Client: My target is a PAS domain-containing protein from Alphaproteobacteria, possibly just one domain of it. The site mixes greasy and aromatic side chains with hydroxyls and charges of both signs. How can a nanobody cover the nonpolar parts while accommodating the polar ones?

The target sequence is: MDLAESQTFNGIDEDARHLMEAHAPSAGRATAAPAFGPRALSDFFTYWSSLPRANGAPDATGFDPLALTLWLPDTTIMEIHRPADIRFRLVGTRVAERMTHDPTGTNMLDMLAPETRAQVCRDMHEIAYRPCGYHACYVNVYGSGRVSHVQSLYLPLAAPAGHPPRMIAVHAPEEAVEYQPPADRTVCATSIDEIVWVDVGRGVPG

The starting nanobody is: DVQLQESGGGLVQAGGSLRLSCAASGSTVRIIDMGWWRQAPGKEREFVARITSSGRTNLADSVKGRFTISIDSAENTLALQMNRLKPEDTAVYYCFALSQRVYWGQGTQVTVSS

Predicted complex (target, then binder):
Amino acid sequence: MDLAESQTFNGIDEDARHLMEAHAPSAGRATAAPAFGPRALSDFFTYWSSLPRANGAPDATGFDPLALTLWLPDTTIMEIHRPADIRFRLVGTRVAERMTHDPTGTNMLDMLAPETRAQVCRDMHEIAYRPCGYHACYVNVYGSGRVSHVQSLYLPLAAPAGHPPRMIAVHAPEEAVEYQPPADRTVCATSIDEIVWVDVGRGVPG
Amino acid sequence: DVQLQESGGGLVQAGGSLRLSCAASGSTVRIIDMGWWRQAPGKEREFVARITSSGRTNLADSVKGRFTISIDSAENTLALQMNRLKPEDTAVYYCFALSQRVYWGQGTQVTVSS
Repeated sequence: MDLAESQTFNGIDEDARHLMEAHAPSAGRATAAPAFGPRALSDFFTYWSSLPRANGAPDATGFDPLALTLWLPDTTIMEIHRPADIRFRLVGTRVAERMTHDPTGTNMLDMLAPETRAQVCRDMHEIAYRPCGYHACYVNVYGSGRVSHVQSLYLPLAAPAGHPPRMIAVHAPEEAVEYQPPADRTVCATSIDEIVWVDVGRGVPG
Repeated sequence: DVQLQESGGGLVQAGGSLRLSCAASGSTVRIIDMGWWRQAPGKEREFVARITSSGRTNLADSVKGRFTISIDSAENTLALQMNRLKPEDTAVYYCFALSQRVYWGQGTQVTVSS
């Protein structure tokens, strides 16, 4: 089999192309002027939007290290290595603490509930490759037993040359709605309450 | 808390210049960045320029070469020098400051007539 024929579609491989063709992006509202309840999300969006961009997204060198410390404990950075391998490159200390472990280096899809995994995977490709922003409200069940609604803002992040596409997310957990007995691991996105697509210059899905 | 007050807006003919100022007052908090956003009628608020506490600057592509952002450290005021103004620059200009959160001014109107 000719290697050139099997594996490439818009900077992602054939499996990613099939995933994107098999699943529509999540239905949701669209806006270029999002309003966020949690102040951290709105302030982060304001900062991100002020950064110099290449190909629709700022790169990590554009971030002022001092400014980033405002959000870093509640931040994650992910890279798309393969269609179903969306790897944590950085997990903020408060995120890791809520999960009762540091999932850096692992595939974020493995932490998702089976029922939402494919849809979230499809949505993450849209964020990284269109690119666009993504505001989601969803439920996590943590290994500690805590059950919380979380609001998260995902924004594209340019990767260094030769590296996989990236995205950065800031997470704002709400008060626990209940506690369950502790479990072996955290399960994220057991339900997804709302999706809002954020147009950052290249439109949105749908 | 930080309070921001813009000044220097007004009406100017295309090709002209204006200088906006933003004075910060209130609680002593560490300010990381200051800058400007603008909003034209019926449009989304858009980034214009920012300057960091270390003096690094970033300007939107639409204003590069025409606008200059600076801080007067003696007076603790932010300035935006706007040259070669175009009708497309017509907007309310909002000063912002990044600290523990983003603080905004009330805005100053800039109108560029053709």

Consultant: The site is mostly helical. At the start, binder I32 and L98 cover a hydrophobic patch formed by target Y47, L66, A67, L70 and W71, while binder V102 meets target D43 and T46. Like charges face each other too: binder D33 near target D64, and binder R101 near target R39. Numbering runs sequentially along each chain, without an antibody scheme. All structures and binding effects here are computational inferences, not observations.

Client: Mutations are always in the binder. What happens with I32->E and R56->A?

Consultant: Predicted binding is much weaker, and no reliable pose emerges. I32 in CDR1 lies against target L66, A67 and L70, while R56 in CDR2 has no steady partner. A carboxylate probably suits that greasy surface poorly, though the two effects cannot be separated.

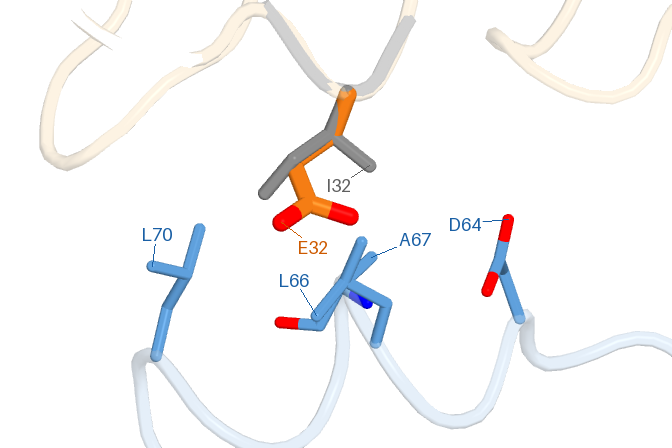
I32->E near target L66, A67 and L70, with old side chains gray, new ones orange and target residues blue. In every panel, a dashed line is a polar contact in that particular model; a bond that most other predictions lack is treated as absent in the text.

Client: How about I32->L with T52->R?

Consultant: This candidate comes out behind in the prediction, with an uncertain pose. Leucine keeps the hydrophobicity of I32 but branches differently, and arginine replaces a CDR2 threonine that only grazes target D64. Either shape change could be responsible.

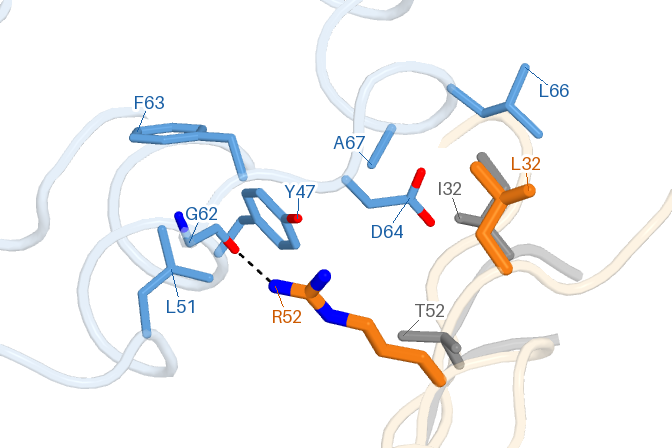
I32->L and T52->R near target D64, L66 and A67.

Client: And R30->K with R50->N?

Consultant: The pair is predicted to be very damaging. Binder R30 rests against target L66, and binder R50 against target S50. Both replacements are shorter, and one removes a charge, but without a dependable pose the cause is unclear.

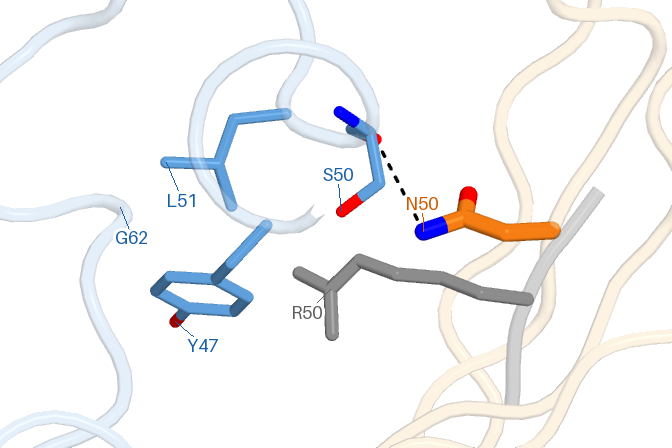
R50->N near target Y47, S50 and L51.

Client: What about R56->M and R101->E?

Consultant: That is computed to be strongly unfavorable. Binder R56 has no steady contact to lose, and reversing the charge at CDR3 position 101 might seem to suit target R39. However, target D43 is also nearby and could repel glutamate. No trustworthy pose is available to check this, and the starting design remains the current lead.

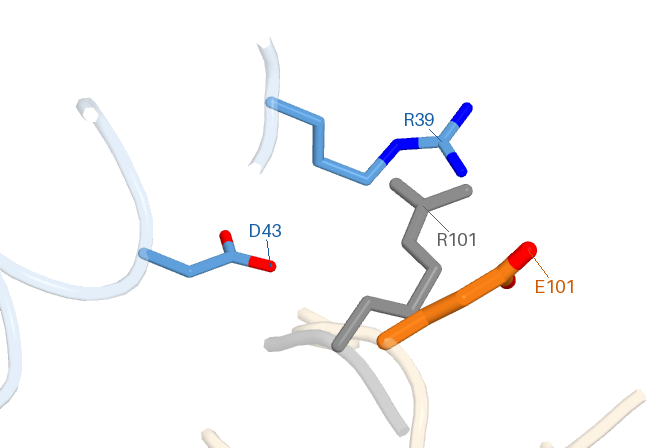
R101->E near target R39 and D43.

Client: What do N58->Y and S99->A do?

Consultant: Predicted binding is much stronger, making this the current lead. In CDR2, tyrosine gives up asparagine's hydrogen bond to the target S50 backbone but stays against target P52, plausibly offering proline a better nonpolar surface. Binder position 99 only brushes target L70, before and after. Binder R50 gains a hydrogen bond to target S50, while binder R30 loosens from target L66. Neither mutation can take sole credit.

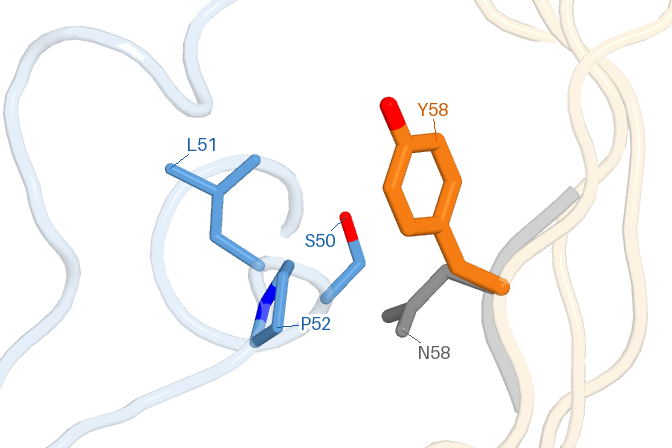
N58->Y near target S50, L51 and P52.

Client: On that background, how do R30->K and D33->T fare?

Consultant: They come out ahead in the prediction and join the current lead. Binder R30's faint contact with target L66 disappears, and neither new CDR1 residue has a steady partner. Threonine removes the negative charge near target D64, so relief of repulsion is a reasonable inference.

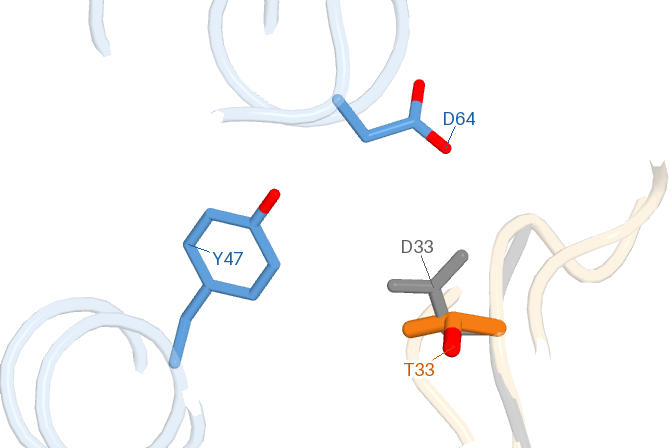
D33->T near target Y47 and D64.

Client: What about R50->E and V102->T?

Consultant: Predicted binding is far weaker, and the pose changes. Binder position 50 leaves target S50 for a salt bridge with target R146 and hydrogen bonds to S144 and Y179. Binder position 102 leaves target D43 and T46 for P182 and a hydrogen-bonded contact with D184. These polar pairings apparently fail to replace the original interface.

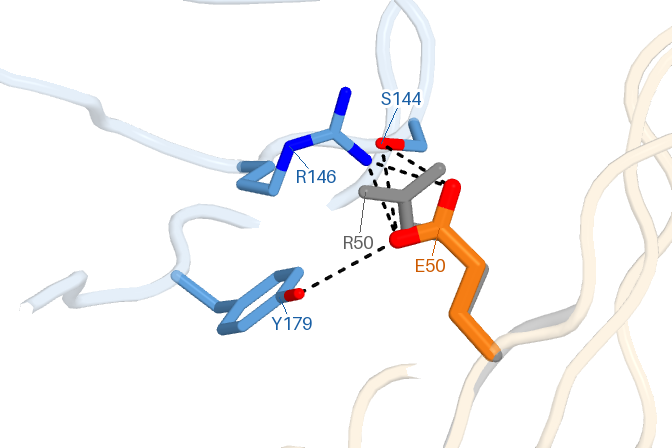
R50->E with target S144, R146 and Y179.

Client: And L98->M with V102->F, both in CDR3?

Consultant: They are computed to be highly unfavorable. Methionine keeps leucine's contacts with target Y47, A67 and L70 but loses W71. Phenylalanine retains valine's contacts, including the backbone hydrogen bond to target D43, and adds target Y47. Losing the tryptophan contact may matter, or the ring may be too bulky.

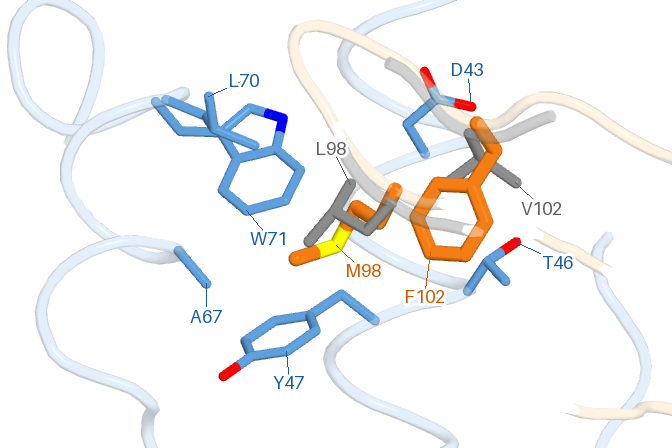
L98->M and V102->F near target D43, T46, Y47 and W71.

Client: How does Y58->F with R101->I compare?

Consultant: It comes out behind in the prediction. Phenylalanine still meets target P52 without the hydroxyl, and isoleucine still touches target R39 without the like charge. The contacts don't explain the loss.

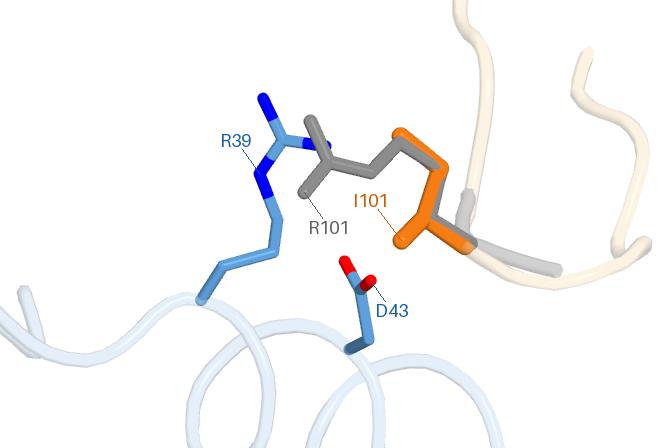
R101->I near target R39 and D43.

Client: What about Q100->M and R101->W?

Consultant: Predicted binding is much weaker. Methionine, like glutamine, only skims target L70. Tryptophan stays against target R39, and binder V102 gains a backbone hydrogen bond to that arginine. Again the contacts offer no explanation, and an added hydrogen bond does not ensure a better prediction.

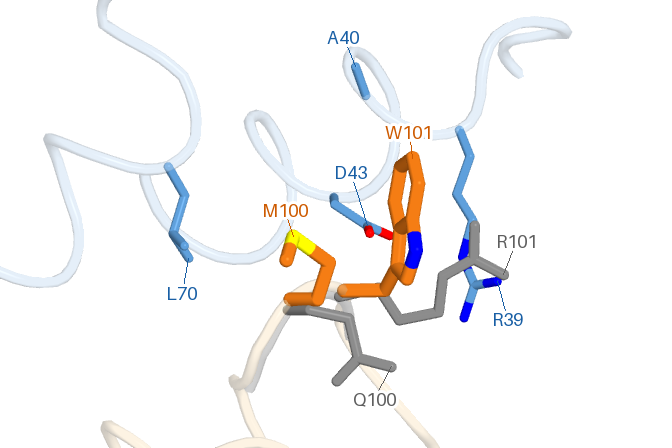
Q100->M and R101->W near target R39, D43 and L70.

Client: And F96->G with V102->K?

Consultant: This is predicted to be severely damaging, with no credible pose. Glycine removes a ring lightly touching target T46 and may loosen CDR3. Lysine could in principle pair with target D43, but it replaces the compact valine nestled against that residue and T46.

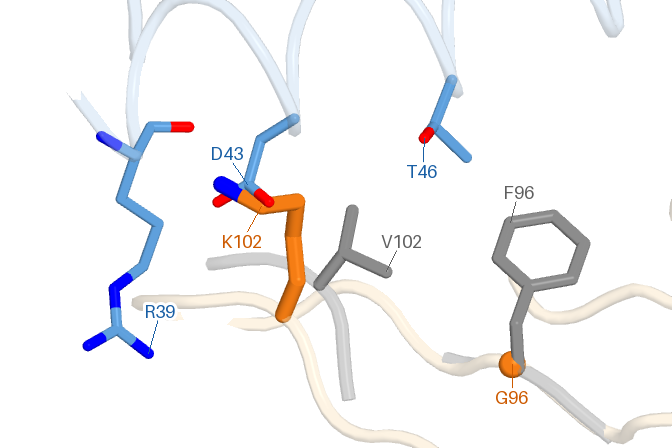
F96->G and V102->K near target R39, D43 and T46.

Client: What comes of L98->F and V102->H?

Consultant: The candidate falls far behind in the prediction and has no settled pose. Rings replace the leucine at target Y47, A67, L70 and W71 and the valine at target D43 and T46. They may simply fit these surfaces poorly.

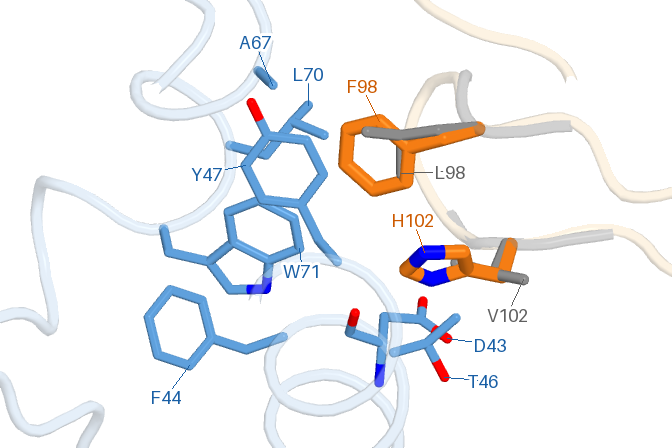
L98->F and V102->H near target D43, T46, Y47 and W71.

Client: How about the conservative pair L98->I and R101->K?

Consultant: Predicted binding is again much weaker, and the pose is unreliable. Isoleucine moves the branch point at the target's hydrophobic patch, while lysine keeps the charge near target R39 but lacks arginine's flat guanidinium. Shape may matter beyond chemical class. The current lead still carries Y58, A99, K30 and T33.

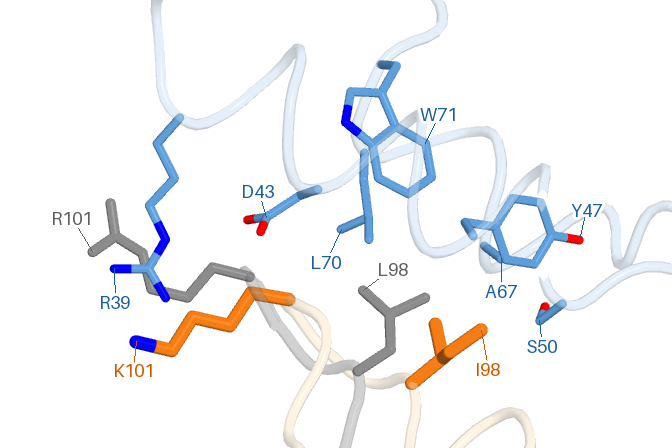
L98->I and R101->K near target R39, Y47, L70 and W71.

Client: What do R50->S and Y58->V do?

Consultant: They are predicted to be advantageous and enter the current lead. Arginine's hydrogen bond to target S50 gives way to serine sitting against that residue and bonding to its backbone. Valine touches target L51 as well as P52. Binder I32 trades target L70 for D64, framework E44 gains a hydrogen bond to target T31, and framework W37 leaves target T46. Smaller side chains may let the nanobody settle differently.

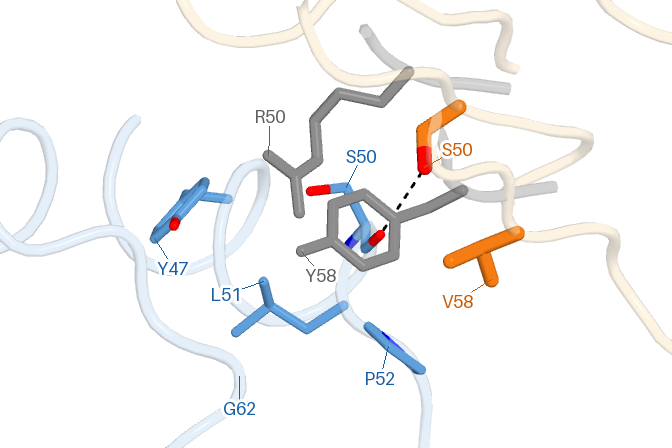
R50->S and Y58->V near target S50, L51 and P52.

Client: And T28->N with S50->R?

Consultant: That is computed to be strongly unfavorable, so the current lead stands. Binder position 28 has no steady contact either way. Arginine keeps serine's contacts and adds another hydrogen bond to target S50 and a salt bridge with target D64. Binder W37 regains target T46, but binder I32 loses target D64 and binder E44 loses target T31. Arginine's bulk may undo the new seating, although T28->N could contribute.

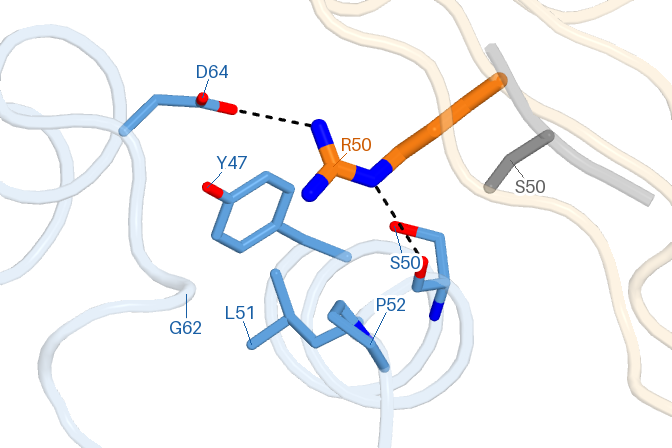
S50->R near target S50 and D64.

Client: What about R56->N and R101->L?

Consultant: Predicted binding is far weaker, with no convincing pose. In the current lead, binder R56 lies against target P52 and hydrogen-bonds to the target G62 backbone, which asparagine may be too short to reach. Leucine removes the like charge by target R39, but any benefit is not apparent.

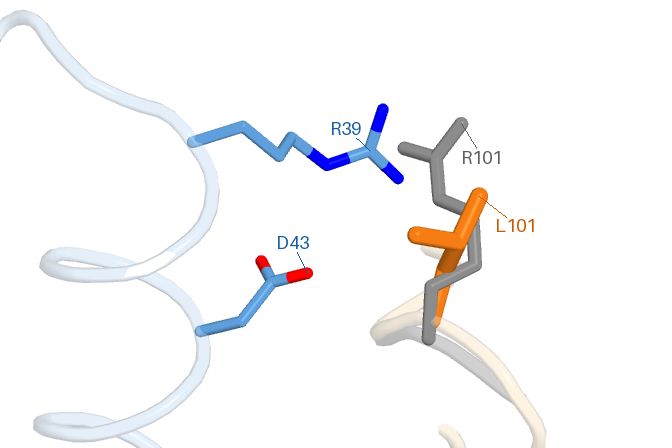
R101->L near target R39 and D43.

Client: Which design is best overall?

Consultant: The one carrying R30->K, D33->T, R50->S, N58->V and S99->A. Its predicted binding is much stronger than the starting design's, and its interface is modelled with confidence.

Its sequence is: DVQLQESGGGLVQAGGSLRLSCAASGSTVKIITMGWWRQAPGKEREFVASITSSGRTVLADSVKGRFTISIDSAENTLALQMNRLKPEDTAVYYCFALAQRVYWGQGTQVTVSS

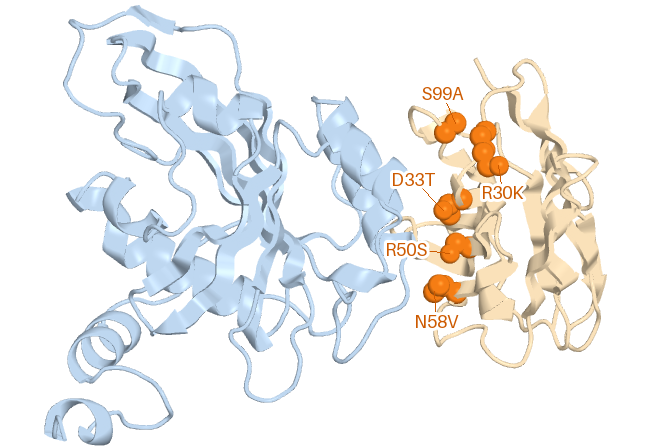
The final complex, with the target pale blue, the binder pale orange and side chains differing from the start as orange spheres.

Client: So what does this target want from a binder?

Consultant: The predictions favor branched aliphatic side chains at the core: binder I32 against target L66 and A67, L98 against target Y47, L70 and W71, and V102 against target D43 and T46, with its backbone bonding to D43. In CDR2 they favor a small hydrogen-bonding residue at 50, a nonpolar one at 58 for target L51 and P52, and the long reach of R56 toward target G62. Binder F96 and framework W37, F47 and W104 add aromatic cover along the target helix, while binder E44 hydrogen-bonds to target T31 and A32.

They also favor a neutral binder position 33 near target D64 and, despite the like charge, keeping binder R101. Every candidate that changes binder 32, 98, 101 or 102 comes out behind in the prediction, though mutations always come in pairs, so individual blame is uncertain. The predictions argue against rings or charges in place of the aliphatic core, and against gaining a salt bridge at the cost of the surrounding fit.